# Antibody Fv variants against a Eubacteriales thioredoxin

Target, thioredoxin from Eubacteriales: MKISVTAKNYPQEVLHSEISVLVEFFAAWCAKCAMMESVVDELSEGYDGKVKICQIDIDKNKALAAEFGVGIVPTFVLFKKGKPVSAAGGILSRKVLEDMIKE

Starting Fv, with the heavy chain (HC) and light chain (LC) each numbered sequentially: VH: QVQLVESGGGVVQPGRSLRLSCAASGFDISFYGMHWVRQAPGKGLEWVAVIQVIGDQKYSVDSVKGRFTISRDNSKNTLFLQMNSLRAEDTAVYYCAKLFELDDDEETAPVWGQGTTVTVSS VL: QSVLTQPPSVSAAPGQKVTISCSGSSSNIGDNDVSWYQQLPGTAPKLLIYDDDERPSGIPDRFSGSKSGTSTTLGITGLQTGDEADYYCGTLDSSRNRWVFGGGTKLTVL

Predicted starting complex, target first:
């Protein structure tokens, strides 16, 4: 299941998560983000309980996006134990995202 | 206890270099954008630089671009400011800071260090 | 020149009330939460107000913050001589991708 994240729930959902978290930074105007939607949905179903899938709208969370330095959308970041451990931007294949998750 | 402690300040001649350090405890700097802010004698606060979470992207105030480089070593929980080609106008107290607050808990609260003094004079 | 505009000084007698204004734009005060800092002589800045109007633990309720549009105001009631300090507003500026501060306001308590 995909979780919407803001500055308010970021500690609970990302920093203190017991499992790895894949975060997508996106924007409503972003065509590339829309193209990634089905891949993200498939991952959220296939990794349910194994990886938490979170989404952060950069326009509704400008300060959070600025602190993370999101230069393009979509940007995907894998967190382990609250630490960012890898990141990739743009349109990514399912295999690339799965390889990020397995790292 | 969340704490930031700066070091590395001193008196140097113009054109020389200094490297400032900021040791963090009580929180992990890899989770936050980290900032340097300075204050010239008798003047106000001036934001200097930030290193961001993703990809260690960096921004700095125009007056120091090309001369100052912010960096961090997350394994040592330490922030740095490499200051090259120092000028008299860089004379200031330099603070490291976590400026953004995500929640009310202690781990996410804004925090400032006590500052380290850099004096650039002949 | 500061991105955020504050009066350079204000003064009032002990027990009086004072307000300190801070003016910015839609990309800073308008879009982002504002913090206020107190800096006593010879010390580091101390957080006084965050999230526009919230006080950290240990800050007395005679300090208050408010925001309207692109302007924010720090209010101090029951002035004490120990309140004599420099006061700064600060916030993220989304258009500059950096943190910005006001020029500071020196409060003198007579």

Every structure and every effect on binding described here is a computational prediction, not a measurement.

Step 1. Judged against the starting design, which is the first running best, HC G33H with HC Q57Y confers diminished predicted binding to the target. The pair puts an imidazole ring where CDR-H1 had no side chain and replaces a flexible amide in CDR-H2 with an aromatic ring. Neither the start nor the variant is placed reliably on the target, so contacts cannot explain the decline. Both mutations are dropped.

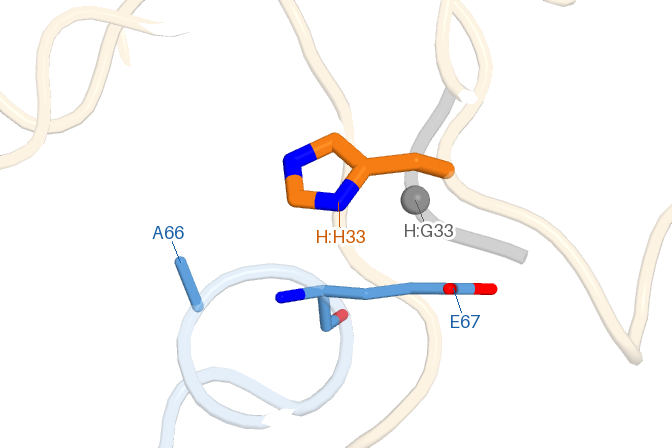
HC G33H near target A66 and E67, with the old residue in gray, the new side chain in orange and target residues in blue. Each close-up shows one of several predicted models, with close polar atoms joined by dashes; the description keeps to bonds found in a majority of the models.

Step 2. The modelled interaction between the target and the HC V53F variant suffers. This CDR-H2 position stays hydrophobic but trades a compact, branched side chain for a large ring. The extra bulk may be hard to accommodate, although there is no dependable binding geometry against which to check that idea. The start remains the running best.

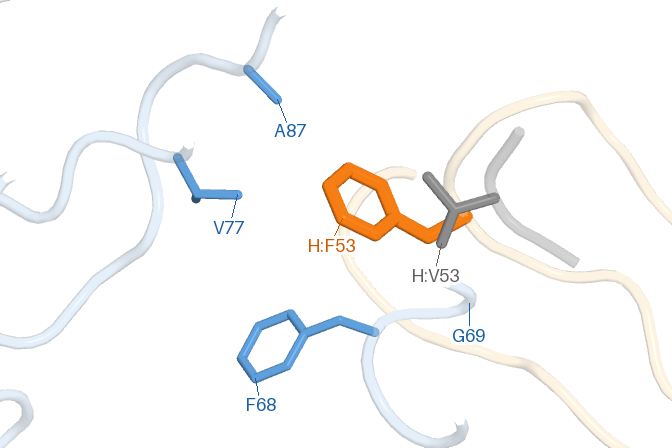
HC V53F near target F68, G69, V77 and A87, with the old binder superimposed on the new pose.

Step 3. For the variant with HC V53W and HC Q57Y, the predicted verdict is an impaired binder. Both mutations add aromatic bulk to CDR-H2, and the placement on the target remains uncertain. The result agrees with step 2 in suggesting that rings do not suit HC 53, but the tyrosine could equally be responsible. Neither is kept.

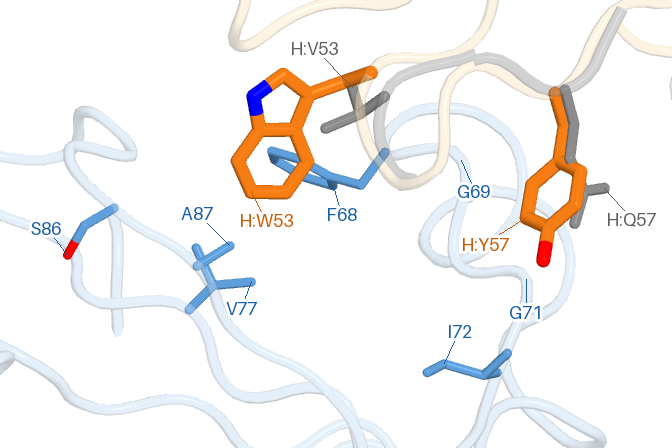
HC V53W and HC Q57Y near target F68, G69, I72 and V77, with the old binder superimposed on the new pose.

Step 4. Under HC Y32K and HC I54F, the predicted affinity moves downward. CDR-H1 exchanges an aromatic ring for a positive charge, while CDR-H2 exchanges an aliphatic side chain for a ring. With no trustworthy model of the complex, the loss cannot be traced to a contact or to either mutation alone. The running best is unchanged.

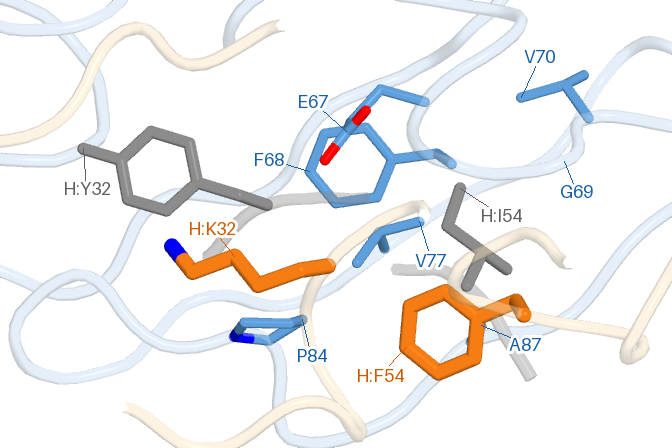
HC I54F and HC Y32K with target E67, F68, V77 and P84.

Step 5. Compared with the running best, HC F31I with HC V53Q confers weaker predicted binding. HC 31 in CDR-H1 becomes smaller but stays hydrophobic, and HC 53 in CDR-H2 becomes longer and polar. The Fv still has no well-defined position on the target, which leaves the cause open. Both mutations are discarded.

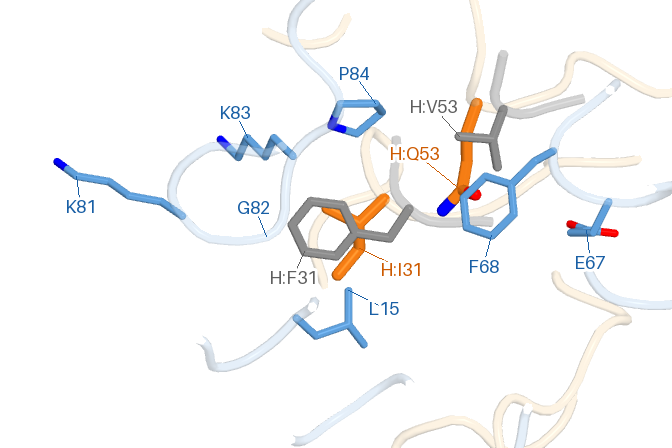
HC F31I and HC V53Q with target L15, E67, F68, G82 and P84.

Step 6. With HC S30F and LC S94E, the computed interaction with the target suffers. Two small serines give way to an aromatic ring in CDR-H1 and a negative charge in CDR-L3. The modelled complex is again too uncertain to supply an explanation, and the start stays the running best.

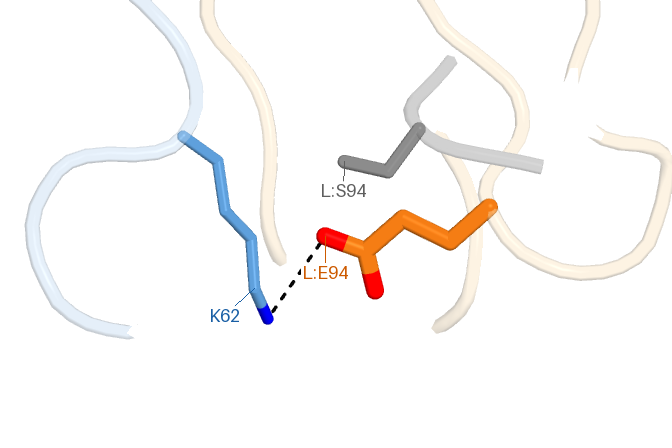
LC S94E with target K62.

Step 7. For the HC F31Q variant, the predicted verdict is a greatly improved binder. Where the phenylalanine version had no reliable placement, the Fv now adopts a well-defined one. HC Q31, in CDR-H1, rests against target L15 and G82 and hydrogen-bonds to the G82 backbone. The likely reason for the gain is that this site offers a backbone polar group that an amide can satisfy, whereas phenylalanine and the isoleucine of step 5 cannot. As the only mutation, HC F31Q takes the credit, and the variant becomes the running best.

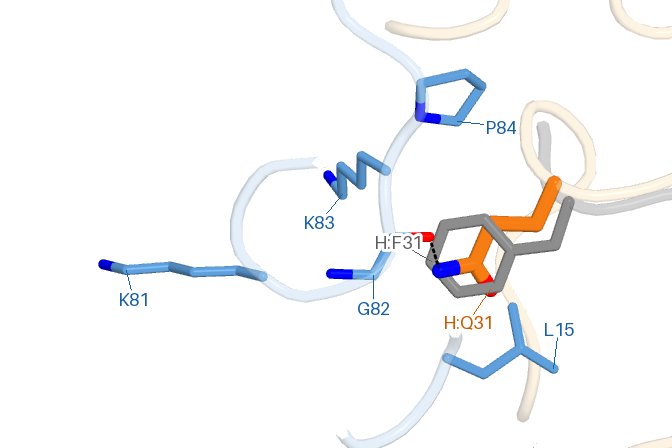
HC F31Q with target L15, K81, G82, K83 and P84.

Step 8. Under HC S30T and HC V53G, the predicted affinity falls sharply. In the running best, HC S30 only grazes target K83 and P84. HC V53 is more involved, lying against target E67, F68 and P84 and sharing a main-chain hydrogen bond with E67. The variant can no longer be placed with confidence. Glycine removes the valine's nonpolar surface and loosens the backbone, making it the more plausible cause, though the threonine is not tested separately. Neither mutation is kept.

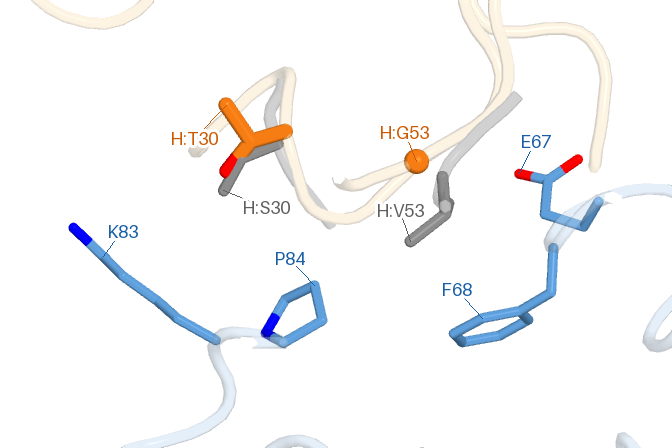
HC V53G and HC S30T near target E67, F68, K83 and P84, with the variant superimposed on the earlier design's pose.

Step 9. Judged against the running best, HC G33A with HC I54L confers improved predicted binding. HC 33 keeps its backbone hydrogen bond to target E67, and the alanine adds a packing contact with that residue. HC L54 does what the isoleucine did, nestling against target F68 and V77 and forming a main-chain hydrogen bond with F68. The alanine may fill a small gap and steady CDR-H1, or the leucine may fit the hydrophobic patch better, but their contributions cannot be separated. Both join HC F31Q in the running best.

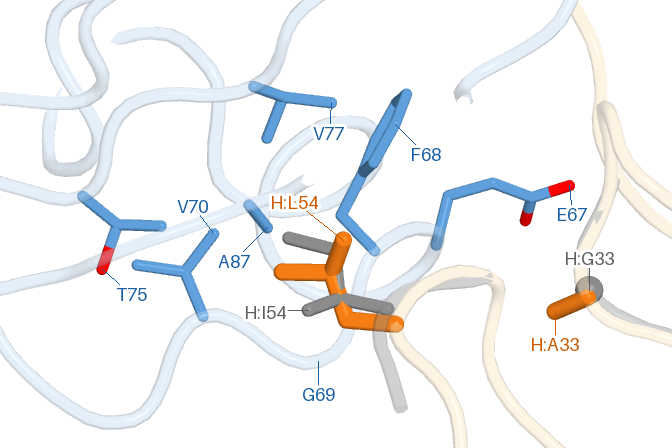
HC I54L and HC G33A with target E67, F68, T75 and V77.

Step 10. The modelled interaction between the target and the variant with HC Q31N and HC Q52R is essentially unaffected. The shorter HC N31 retains the contact with target L15 and the hydrogen bond to the G82 backbone, but no longer lies against G82. In CDR-H2, HC R52 preserves the glutamine's hydrogen bond to the target A66 backbone and its contact with G69, while giving up the contact with E67. Keeping both hydrogen bonds may be why little changes, although opposing effects could also cancel. The running best stays as it is.

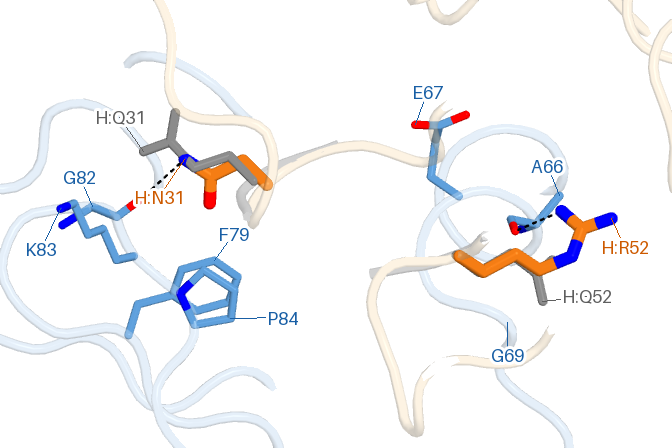
HC Q31N and HC Q52R with target A66, E67, G69 and G82.

Step 11. For the variant with HC Y32K and HC F100K, the predicted verdict is a severely impaired binder. HC F100, in CDR-H3, covers target A63, L64 and E67 on a helix, whereas the lysine only brushes A63 and E67. HC 32 is marginal in both forms, going from faint contact with target L15 and E67 to E67 alone. Elsewhere, HC Q31 loses target L15 and HC Q57 loses its hydrogen bond to the target G69 backbone, though HC L102 gains a contact with target L64. Taking the ring off a largely nonpolar surface probably matters, but HC Y32K, also part of the losing pair in step 4, may contribute. Both are dropped.

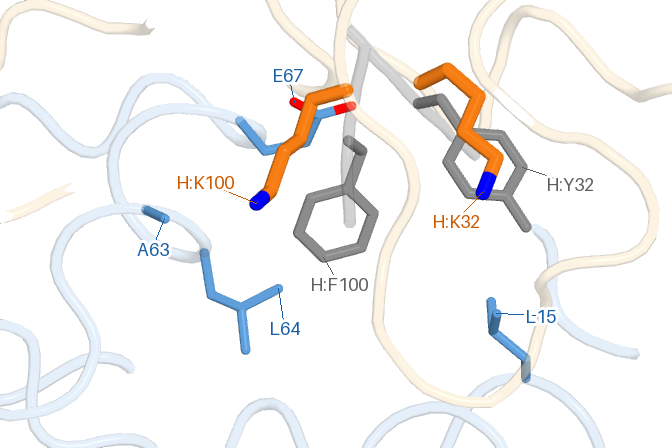
HC F100K and HC Y32K with target L15, A63, L64 and E67.

Step 12. Under HC F100R, the expected affinity moves downward. Arginine still lies along target A63 and E67 but misses L64, which the phenylalanine reached. The hydrogen bond from HC Q57 to the target G69 backbone also disappears, as does the contact between LC L92 and target A63. This single mutation suggests that covering the hydrophobic part of the helix is worth more than bringing a positive charge near target E67, a reading that also fits the lysine in step 11. HC F100 stays.

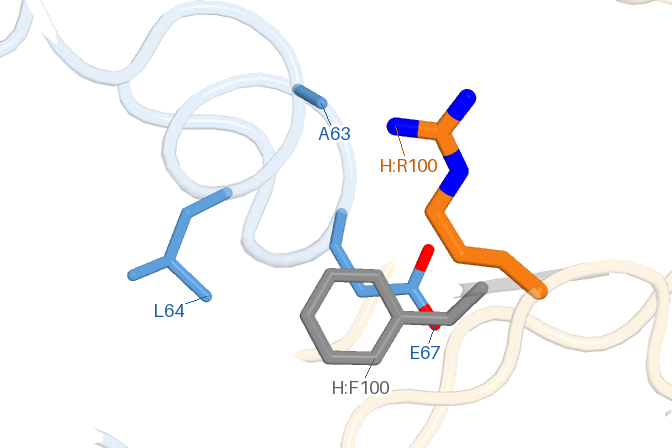
HC F100R with target A63, L64 and E67.

Step 13. Relative to the running best, HC D103E confers no appreciable change in predicted binding. The CDR-H3 aspartate only skims target A7 and K8, and the longer glutamate makes no consistent contact. HC Q57 loses both its hydrogen bond and its packing with target G69, and LC L92 loses target A63. A conservative swap at the rim would be expected to matter little, but the contacts do not explain why those other losses carry no evident cost. The mutation is not carried forward.

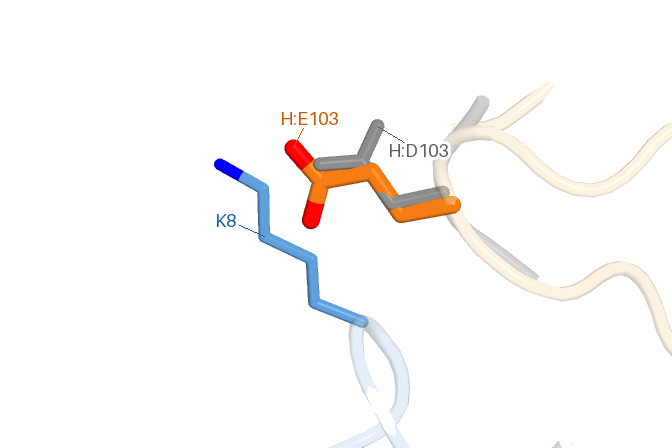
HC D103E with target K8.

Step 14. With HC A33S and HC L54E, the modelled interaction with the target suffers badly. In the running best, HC A33 sits against target E67 and HC L54 against target F68 and V77, each with a backbone hydrogen bond as well. The variant has no reliable placement at all. Burying a carboxylate against phenylalanine and valine would strip it of water without offering a partner, so the glutamate is the likelier cause, although the serine cannot be cleared. Both are discarded.

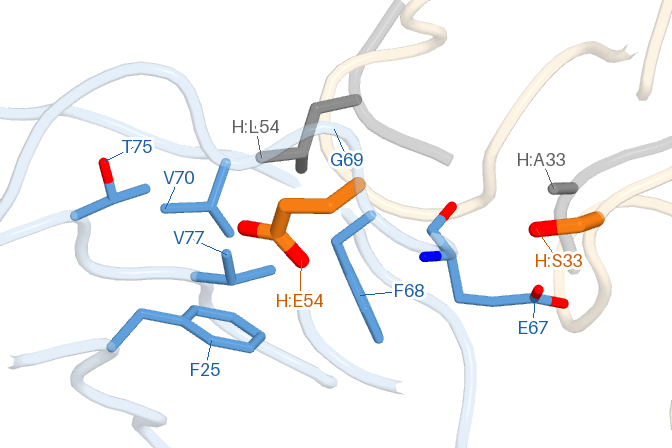
HC L54E and HC A33S near target F25, E67, F68 and V77, with the variant superimposed on the earlier design's pose.

Step 15. For the variant with HC Q52R and HC D103G, the predicted verdict is an improved binder. HC R52 keeps the hydrogen bond to the target A66 backbone and the contacts with E67 and G69, and adds F68. HC G103 replaces the aspartate's glancing contacts with a main-chain hydrogen bond to target A7. Elsewhere, HC F100 reaches target A7, HC Q31 reaches target K83, and HC D105 hydrogen-bonds to target H16. In exchange, HC D28 loses its packing against target K83, and target E67 loses both its hydrogen bond from the HC A33 backbone and its packing with HC V53. Since HC Q52R was part of a neutral pair in step 10, glycine may be helping by letting CDR-H3 settle closer, but neither mutation is tested alone. Both are kept.

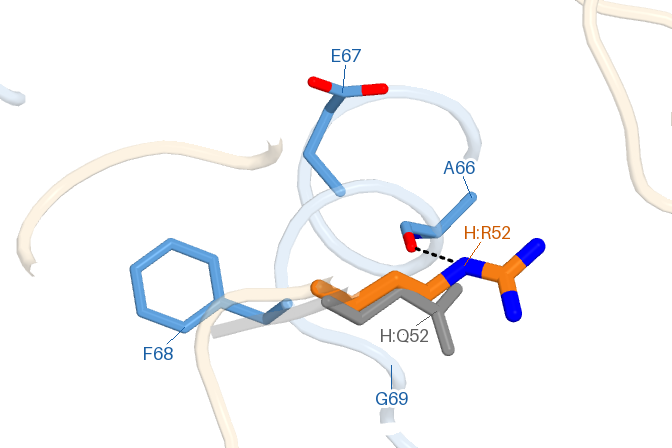
HC Q52R with target A66, E67, F68 and G69.

The step 15 variant is the best design overall. It carries HC F31Q, G33A, Q52R, I54L and D103G, has a confidently modelled interface, and is predicted to bind far better than the start.

Final sequence: VH: QVQLVESGGGVVQPGRSLRLSCAASGFDISQYAMHWVRQAPGKGLEWVAVIRVLGDQKYSVDSVKGRFTISRDNSKNTLFLQMNSLRAEDTAVYYCAKLFELGDDEETAPVWGQGTTVTVSS VL: QSVLTQPPSVSAAPGQKVTISCSGSSSNIGDNDVSWYQQLPGTAPKLLIYDDDERPSGIPDRFSGSKSGTSTTLGITGLQTGDEADYYCGTLDSSRNRWVFGGGTKLTVL

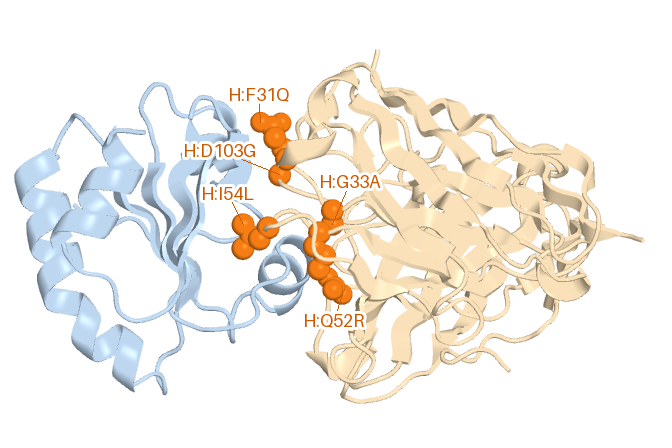
The whole final complex, with the target in pale blue, the binder in pale orange and the side chains that differ from the start as orange spheres.

Against this target, the predictions favor hydrogen bonds to exposed backbone, supported by well-sized hydrophobic side chains. The clearest preference is for an amide at HC 31, where glutamine bonds to target G82. CDR-H2 pairs its main chain with target E67 and F68, and does best with valine at HC 53 and leucine at HC 54 over the patch formed by target F68, V77 and P84. HC R52 and HC Q57 add bonds to the backbone of target A66 and G69. In CDR-H3, phenylalanine at HC 100 is favored over target A63 and L64. Small residues, alanine at HC 33 and glycine at HC 103, also appear suitable, though each is supported only as part of a pair.

Around this core, HC L102 lies against target A7, Y10 and P11, and LC L92 against target A63 and A66. HC D28, LC D31 and LC D51 form salt bridges with target K83, K62 and K8 respectively. None of these positions is varied, so their importance is untested.

The predictions argue against phenylalanine at HC 31 or HC 53 and against a positive charge in place of HC F100. On the weaker evidence of paired mutations, they also disfavor glycine, glutamine or tryptophan at HC 53, an acid or a ring at HC 54, lysine at HC 32 and tyrosine at HC 57.